Client: The target is a GNAT family acetyltransferase from Cytophagales: MKTLLKENIYIETASVQDAELLADLQCKMAWETEEYMLDRNTVLQGLQALFNDVSKGIYYKVTHNEQVIGCMLNTFEWSEWRNGYVLWIQSLYIVPEFRAQGLFKLMYQYLQHKVKADNNLMGIRLYVDKTNVKASQVYKAIGMSDEHYTFFEWLNE
The starting design is a 74-residue minibinder: MTNEELLEEAVEELQEEYPDLELDEEDRRIFIRAMELALEEEPLDDDERRETFMEMIQIYIIGSGGGDVVSAKR

Here is the predicted structure of the unmutated complex.
Amino acid sequence: MKTLLKENIYIETASVQDAELLADLQCKMAWETEEYMLDRNTVLQGLQALFNDVSKGIYYKVTHNEQVIGCMLNTFEWSEWRNGYVLWIQSLYIVPEFRAQGLFKLMYQYLQHKVKADNNLMGIRLYVDKTNVKASQVYKAIGMSDEHYTFFEWLNE
Amino acid sequence: MTNEELLEEAVEELQEEYPDLELDEEDRRIFIRAMELALEEEPLDDDERRETFMEMIQIYIIGSGGGDVVSAKR
Repeated sequence: MKTLLKENIYIETASVQDAELLADLQCKMAWETEEYMLDRNTVLQGLQALFNDVSKGIYYKVTHNEQVIGCMLNTFEWSEWRNGYVLWIQSLYIVPEFRAQGLFKLMYQYLQHKVKADNNLMGIRLYVDKTNVKASQVYKAIGMSDEHYTFFEWLNE
Repeated sequence: MTNEELLEEAVEELQEEYPDLELDEEDRRIFIRAMELALEEEPLDDDERRETFMEMIQIYIIGSGGGDVVSAKR
């Protein structure tokens, strides 16, 4: 089932048939934003695992005239304090040709509507690079908060 | 200049590269609020505010490919 974002552009859940294309988009994103050569085989295996297990997340694709022009992964965080899930926005990418059309805004609003319509979904979170102060101000202006926590990590490897 | 005037100058400058760029009234309110938050942390002169608005529009409207949401290396 697909949802109209704007003229001839839709968002819908992706499926395993999209996995090769989504892996390509993630490799493009990693190179474009960090000049990092992502291991495509690892990403493809991760996507296949995700499509076989709904608890890992939901991948979305954004299409224009049935051609994929963007994507986004939602993963789930269980909050026993809220008795529900918080959605994480990850892996969001829009191909250059379709930028400047407000698609990030429309994808975010799409998720807000889903959260409001589902009693099991409690909110939306995302990571922001610490050095991107302007992004932080925009996200605060749309109602998100960074007031209570900072992010620490230890990665195995 | 006011924040509203500088926001419109930022849009006009970006329209040189993105001729179809348009902001609705909600977008304008968001960027004005974002600028108010930025000014709470440090003062910005007219040129700095114009550049800041351009960067904010780049992030939220233009959608540069989500450099803020990257999961591959982290």
How does it sit?

Consultant: All structures and binding effects here are computed predictions, not measurements. The binder's second and third helices lie against the target helix spanning Lys134 to Ile142, while binder Asp24 and Asp27 form salt bridges with target Lys105. The third helix ends in backbone hydrogen bonds to target Ala100 and Gly102, and a tail continues toward target Ile89 and Leu126.

Client: What about lysine in place of Ala34 and leucine in place of Tyr60?

Consultant: The predicted effect is strongly negative. Ala34, in the second helix, rests against target Gln137 and Val138; Tyr60, in the third, against target Phe104, Lys105, Val138 and Ile142. The variant cannot be placed reliably, so burying a charge and losing aromatic packing are only possible causes.

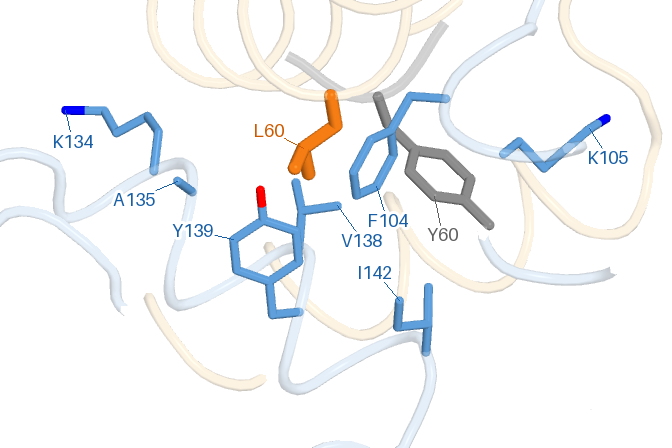
Leucine (orange) in place of Tyr60 (gray), overlaid on the earlier pose, with target residues including Phe104 and Val138 in blue. Throughout, dashed lines are the polar contacts of just the one model drawn; the description keeps to bonds found in a majority of the models.

Client: Phenylalanine in place of Met56?

Consultant: It is predicted to be strongly beneficial, and this variant becomes the current lead. The third-helix ring keeps methionine's contacts with target Gln137 and Val138 and adds Lys134. Binder Ile30 and Ile59 also gain packing, suggesting that a rigid aromatic group seats both helices better.

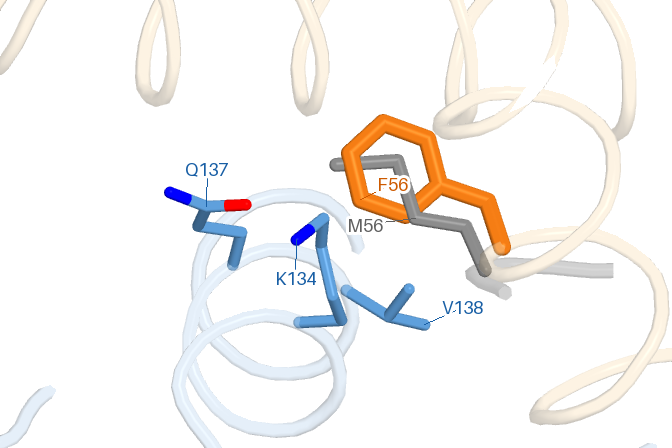
Phenylalanine in place of Met56, with target Lys134, Gln137 and Val138.

Client: Tryptophan in place of Ile61?

Consultant: The predicted effect is negative. This third-helix position keeps its backbone bond to target Gly102 and now packs along Ala100 to Gly102, but binder Lys73 loses its hydrogen bond to target Ser91. Extra bulk here may disturb the tail.

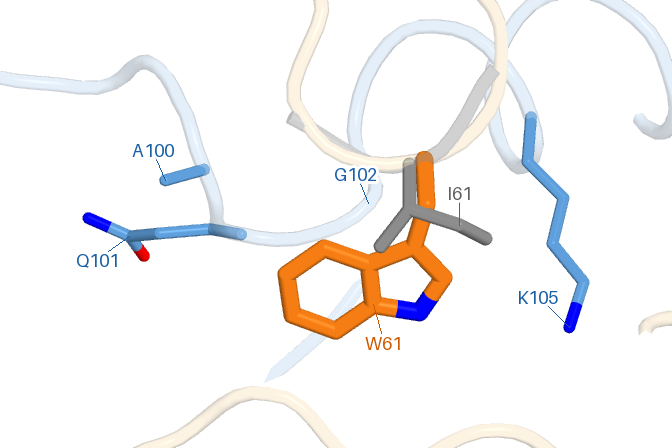
Tryptophan in place of Ile61, with target Ala100, Gln101 and Gly102.

Client: Tryptophan in place of Ser64, with proline in place of Gly65?

Consultant: The pair is predicted to be neutral and is not kept. Both original tail residues graze target Arg99. Tryptophan reaches the hydrophobic target Leu92 and Ile94, while proline finds no lasting partner. The contacts don't explain why the added packing brings nothing.

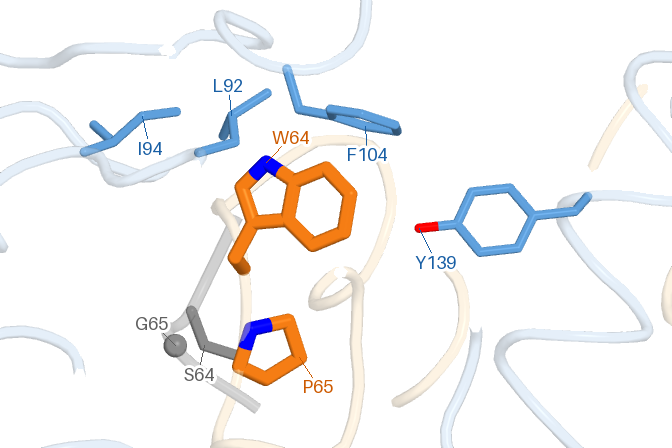
Tryptophan in place of Ser64 and proline in place of Gly65, with target Leu92 and Ile94 and the old binder overlaid on the new pose.

Client: Histidine in place of Gly65 and isoleucine in place of Val70?

Consultant: The predicted effect is neutral, so the current lead stays. Histidine only brushes target Asn132. Tail position 70 trades a backbone bond with target Tyr127 for packing against Ile89 and Gln90, so gains and losses may cancel.

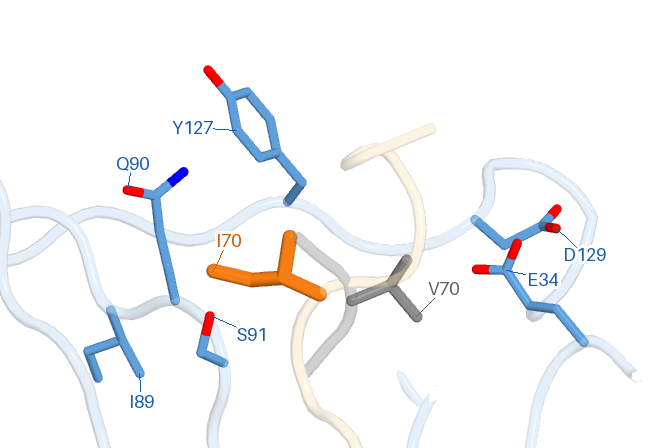
Isoleucine in place of Val70, with target Ile89, Gln90 and Tyr127.

Client: Histidine in place of Arg33 and lysine in place of Arg74?

Consultant: These are predicted to be neutral too, and neither is kept. Histidine preserves the second helix's contact with target Ala141. At the tail's tip, lysine conserves the positive charge and the salt bridge to target Glu34, and also leans on Tyr36.

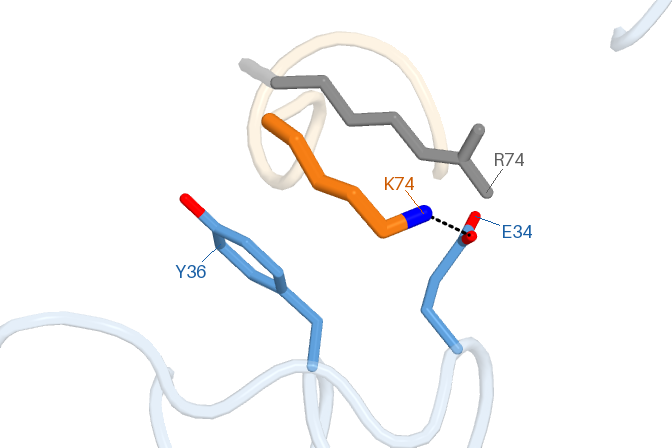
Lysine in place of Arg74, with target Glu34 and Tyr36.

Client: Methionine in place of Phe56, with phenylalanine in place of Asp68?

Consultant: Together they are predicted to be deleterious. The tail's new ring packs against target Phe104, Leu126 and Tyr139. Methionine reaches the same residues as Phe56, but binder Ile30 and Ile59 lose the contacts they gained with it, so the reversal plausibly contributes.

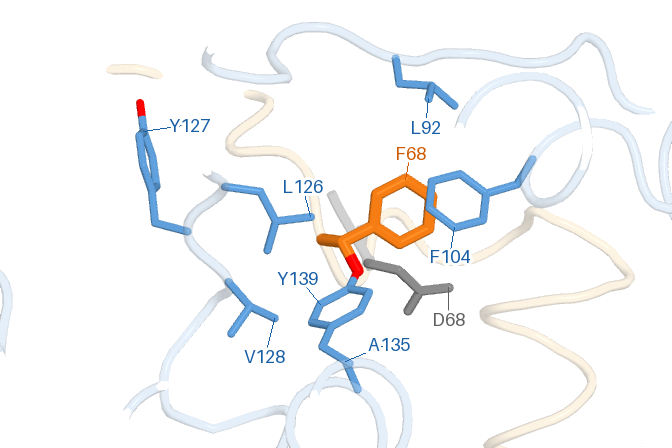
Phenylalanine in place of Asp68, with target Phe104, Leu126 and Tyr139.

Client: Serine in place of Ala38 and leucine in place of Ile61?

Consultant: The predicted effect is neutral, leaving the current lead unchanged. Either residue at second-helix position 38 only skims target Gln137. Leucine keeps the backbone bond to target Gly102, adds one to Gln101 and touches Lys105, without evident benefit.

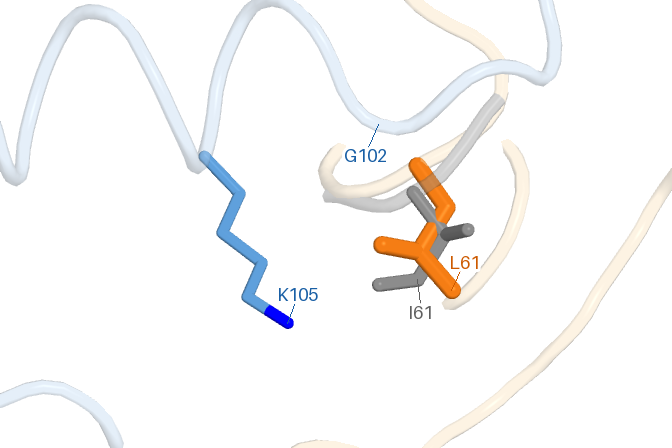
Leucine in place of Ile61, with target Gly102 and Lys105.

Client: Serine in place of Asp24 and threonine in place of Ile61?

Consultant: This variant is predicted to be strongly deleterious. Uncharged serine gives up the loop's salt bridge to target Lys105, and threonine loses the backbone bond to target Gly102. Both anchors go together, so their shares cannot be separated.

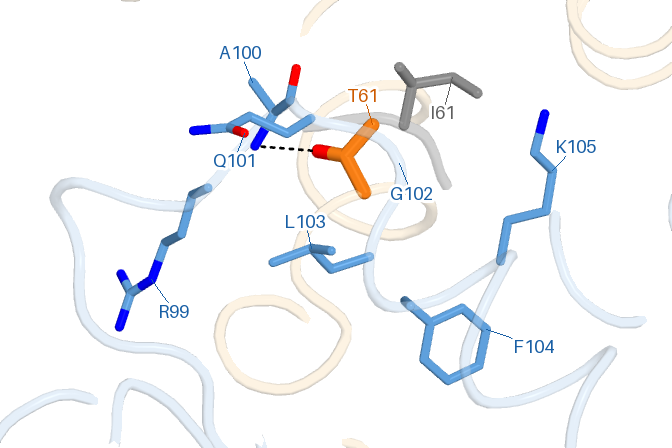
Threonine in place of Ile61, with target Arg99 through Lys105.

Client: Tyrosine in place of Leu37 and glycine in place of Asp68?

Consultant: The predicted effect is positive, and both join the current lead. On the second helix, tyrosine extends leucine's contact with target Lys140 to Ala141. Glycine makes only glancing contacts, and the backbone bond to target Tyr139 passes from binder position 68 to Gly67. Broader packing, a more flexible tail or both could be responsible.

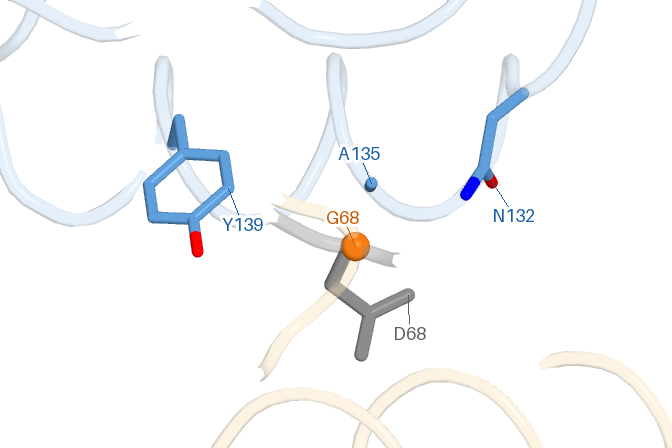
Glycine in place of Asp68, with target Asn132, Ala135 and Tyr139.

Client: Tryptophan in place of Arg33 and leucine in place of Phe56?

Consultant: Here the predicted effect is strongly negative. Tryptophan still touches target Ala141 but lacks arginine's hydrogen bond to its backbone. Target Gln137 loses both its packing with binder position 56 and its hydrogen bond with binder Glu41. Either substitution could loosen the fit along this helix.

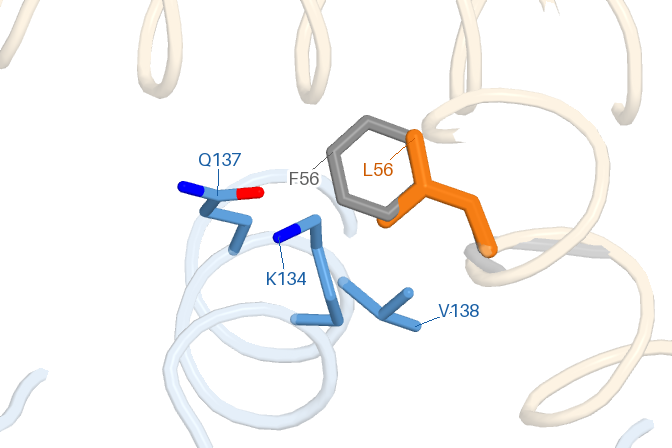
Leucine in place of Phe56, with target Lys134, Gln137 and Val138.

Client: Methionine in place of Ala34?

Consultant: That alone is predicted to be strongly deleterious. Contact shifts from target Gln137 to Val138 and Ala141, and the tail loses contacts with target Ser91, Leu126 and Tyr127. There is probably too little room for a long side chain, which also fits the earlier lysine variant.

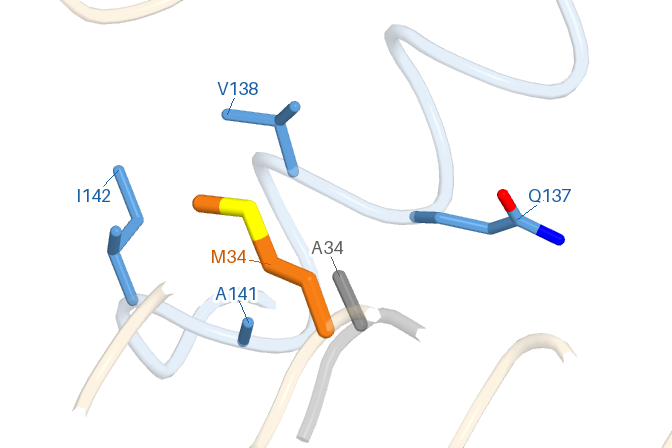
Methionine in place of Ala34, with target Gln137, Val138 and Ala141.

Client: Valine in place of Ile61 and alanine in place of Val70?

Consultant: The predicted effect is negative. Both smaller residues keep their backbone bonds, to target Gly102 and Tyr127 respectively, and alanine retains valine's packing partners. These contacts explain little, although binder Ser64 loses target Arg99 and binder Ala72 loses target Phe151.

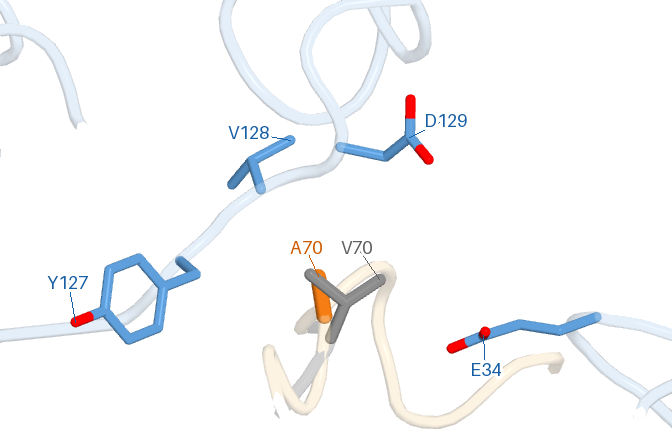
Alanine in place of Val70, with target Tyr127 and Val128.

Client: Arginine in place of Tyr37?

Consultant: It is predicted to be deleterious. Arginine keeps target Lys140 but loses Ala141, while binder Ala34 and Glu41 lose target Gln137. A positive charge beside a lysine probably suits this spot less than a broad ring.

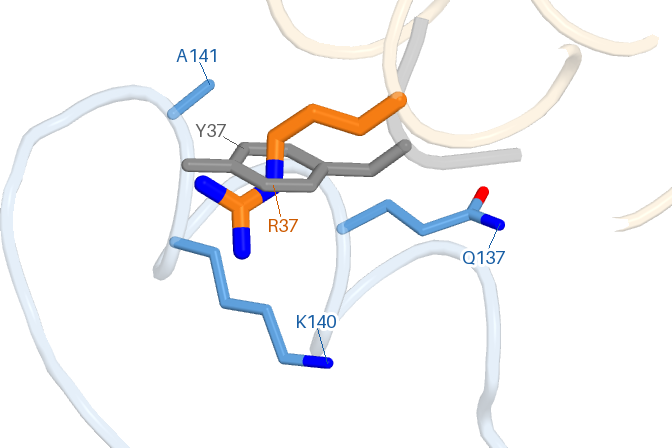
Arginine in place of Tyr37, with target Gln137, Lys140 and Ala141.

Client: Valine in place of Ile62 and leucine in place of Val69?

Consultant: The pair is predicted to be beneficial and enters the current lead. At the third helix's end, valine retains the backbone bond and packing with target Ala100. Leucine keeps target Ile89 and Phe104 but leaves Leu126, while binder Val70 gains target Asp129. The tail may settle better, but the contacts give no clear reason.

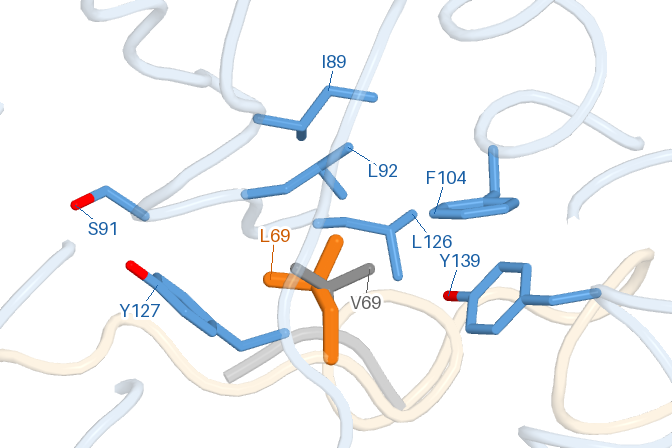
Leucine in place of Val69, with target Ile89, Phe104 and Leu126.

Client: Isoleucine in place of Val70 and serine in place of Ala72?

Consultant: The predicted effect is negative. Position 70 leaves target Tyr127 to Asp129, packing instead against Ile89, Leu92 and Phe104 and bonding to the backbone of Ser91 and Leu92. Serine lacks alanine's contact with target Tyr127, and binder Gly67 loses target Tyr139, suggesting a displaced tail.

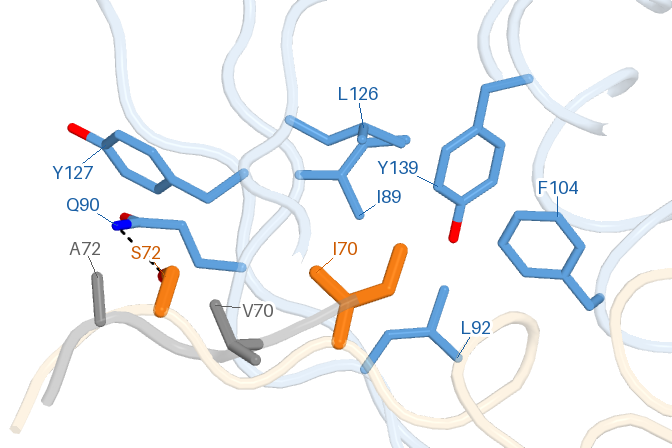
Isoleucine in place of Val70 and serine in place of Ala72, with target Ile89, Leu92 and Tyr127 and the old binder overlaid on the new pose.

Client: Glutamate in place of Gly66, with isoleucine in place of Val70?

Consultant: This is also predicted to be deleterious. Glutamate makes a backbone hydrogen bond to target Asn132, whereas glycine only grazes the surface. Isoleucine again moves from target Tyr127 toward Leu92, which may outweigh that bond.

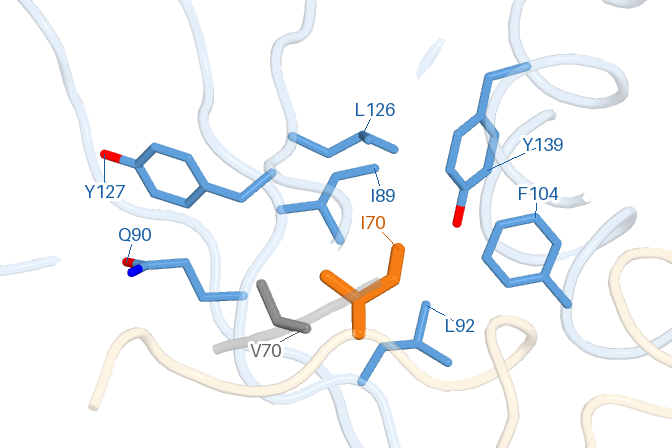
Isoleucine in place of Val70, with target Leu92, Phe104 and Tyr127 and the old binder overlaid on the new pose.

Client: Isoleucine in place of Val70, with proline in place of Lys73?

Consultant: Again the predicted effect is negative. Isoleucine relocates as before, and proline exchanges lysine's hydrogen bond to target Ser91 for packing against Tyr127. The recurring shift makes isoleucine a suspect, though it never appears alone and belongs to a neutral pair on an earlier lead.

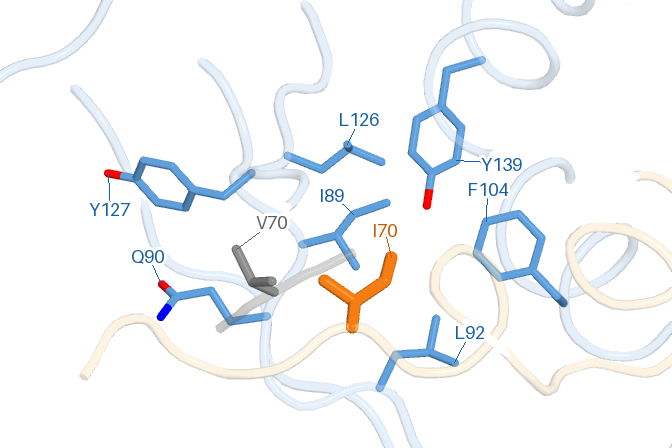
Isoleucine in place of Val70, with target Ile89, Leu92 and Tyr127 and the old binder superimposed on the new pose.

Client: Threonine in place of Ile30, with proline in place of Lys73?

Consultant: The combination is predicted to be deleterious. On the second helix, the smaller, more polar threonine keeps target Ala141 but loses Ile142. Proline gives up the bond to target Ser91, and binder Glu55 loses its salt bridge with target Lys134. Either substitution may contribute.

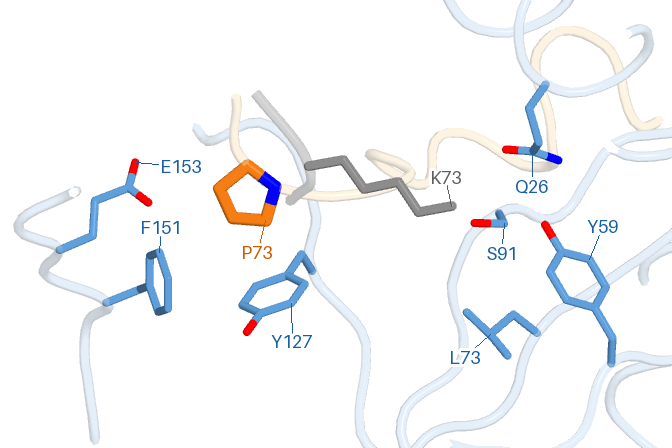
Proline in place of Lys73, with target Ser91, Tyr127 and Glu153.

Client: Which design is best overall?

Consultant: The one carrying Tyr37, Phe56, Val62, Gly68 and Leu69. Its interface is confidently modelled, and the predicted effect relative to the start is strongly positive. Its sequence is: MTNEELLEEAVEELQEEYPDLELDEEDRRIFIRAMEYALEEEPLDDDERRETFMEFIQIYIVGSGGGGLVSAKR

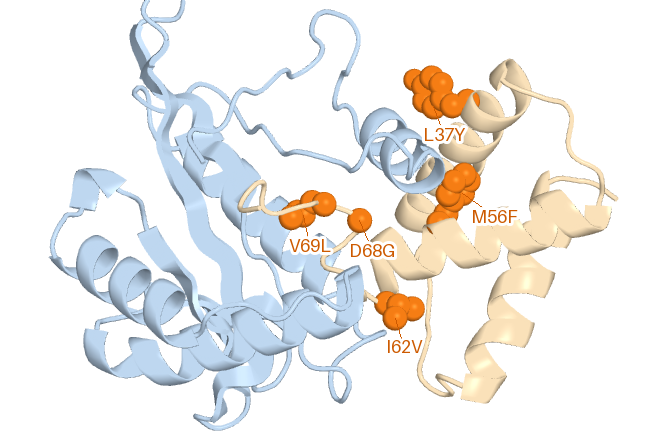
The final complex, with the target pale blue, the binder pale orange and side chains that differ from the start as orange spheres.

Client: What does this target want from a binder?

Consultant: The predictions favor broad packing along target Lys134 to Ile142, with aromatics at binder positions 56 and 37, a small Ala34, and Ile30, Ile59 and Tyr60 retained. Around that core, they favor keeping binder acids beside target Lys105, binder Arg33 and Glu41 bonded to target Ala141 and Gln137, and backbone bonds from aliphatic residues at 61 and 62 to target Gly102 and Ala100.

The preferred tail has Gly68, a hydrophobic Leu69 against target Ile89 and Phe104, and Val70 paired with the backbone of target Tyr127, though this evidence comes from paired substitutions. The predictions disfavor long side chains at 34, arginine at 37, tryptophan at 61 and, less certainly, isoleucine at 70.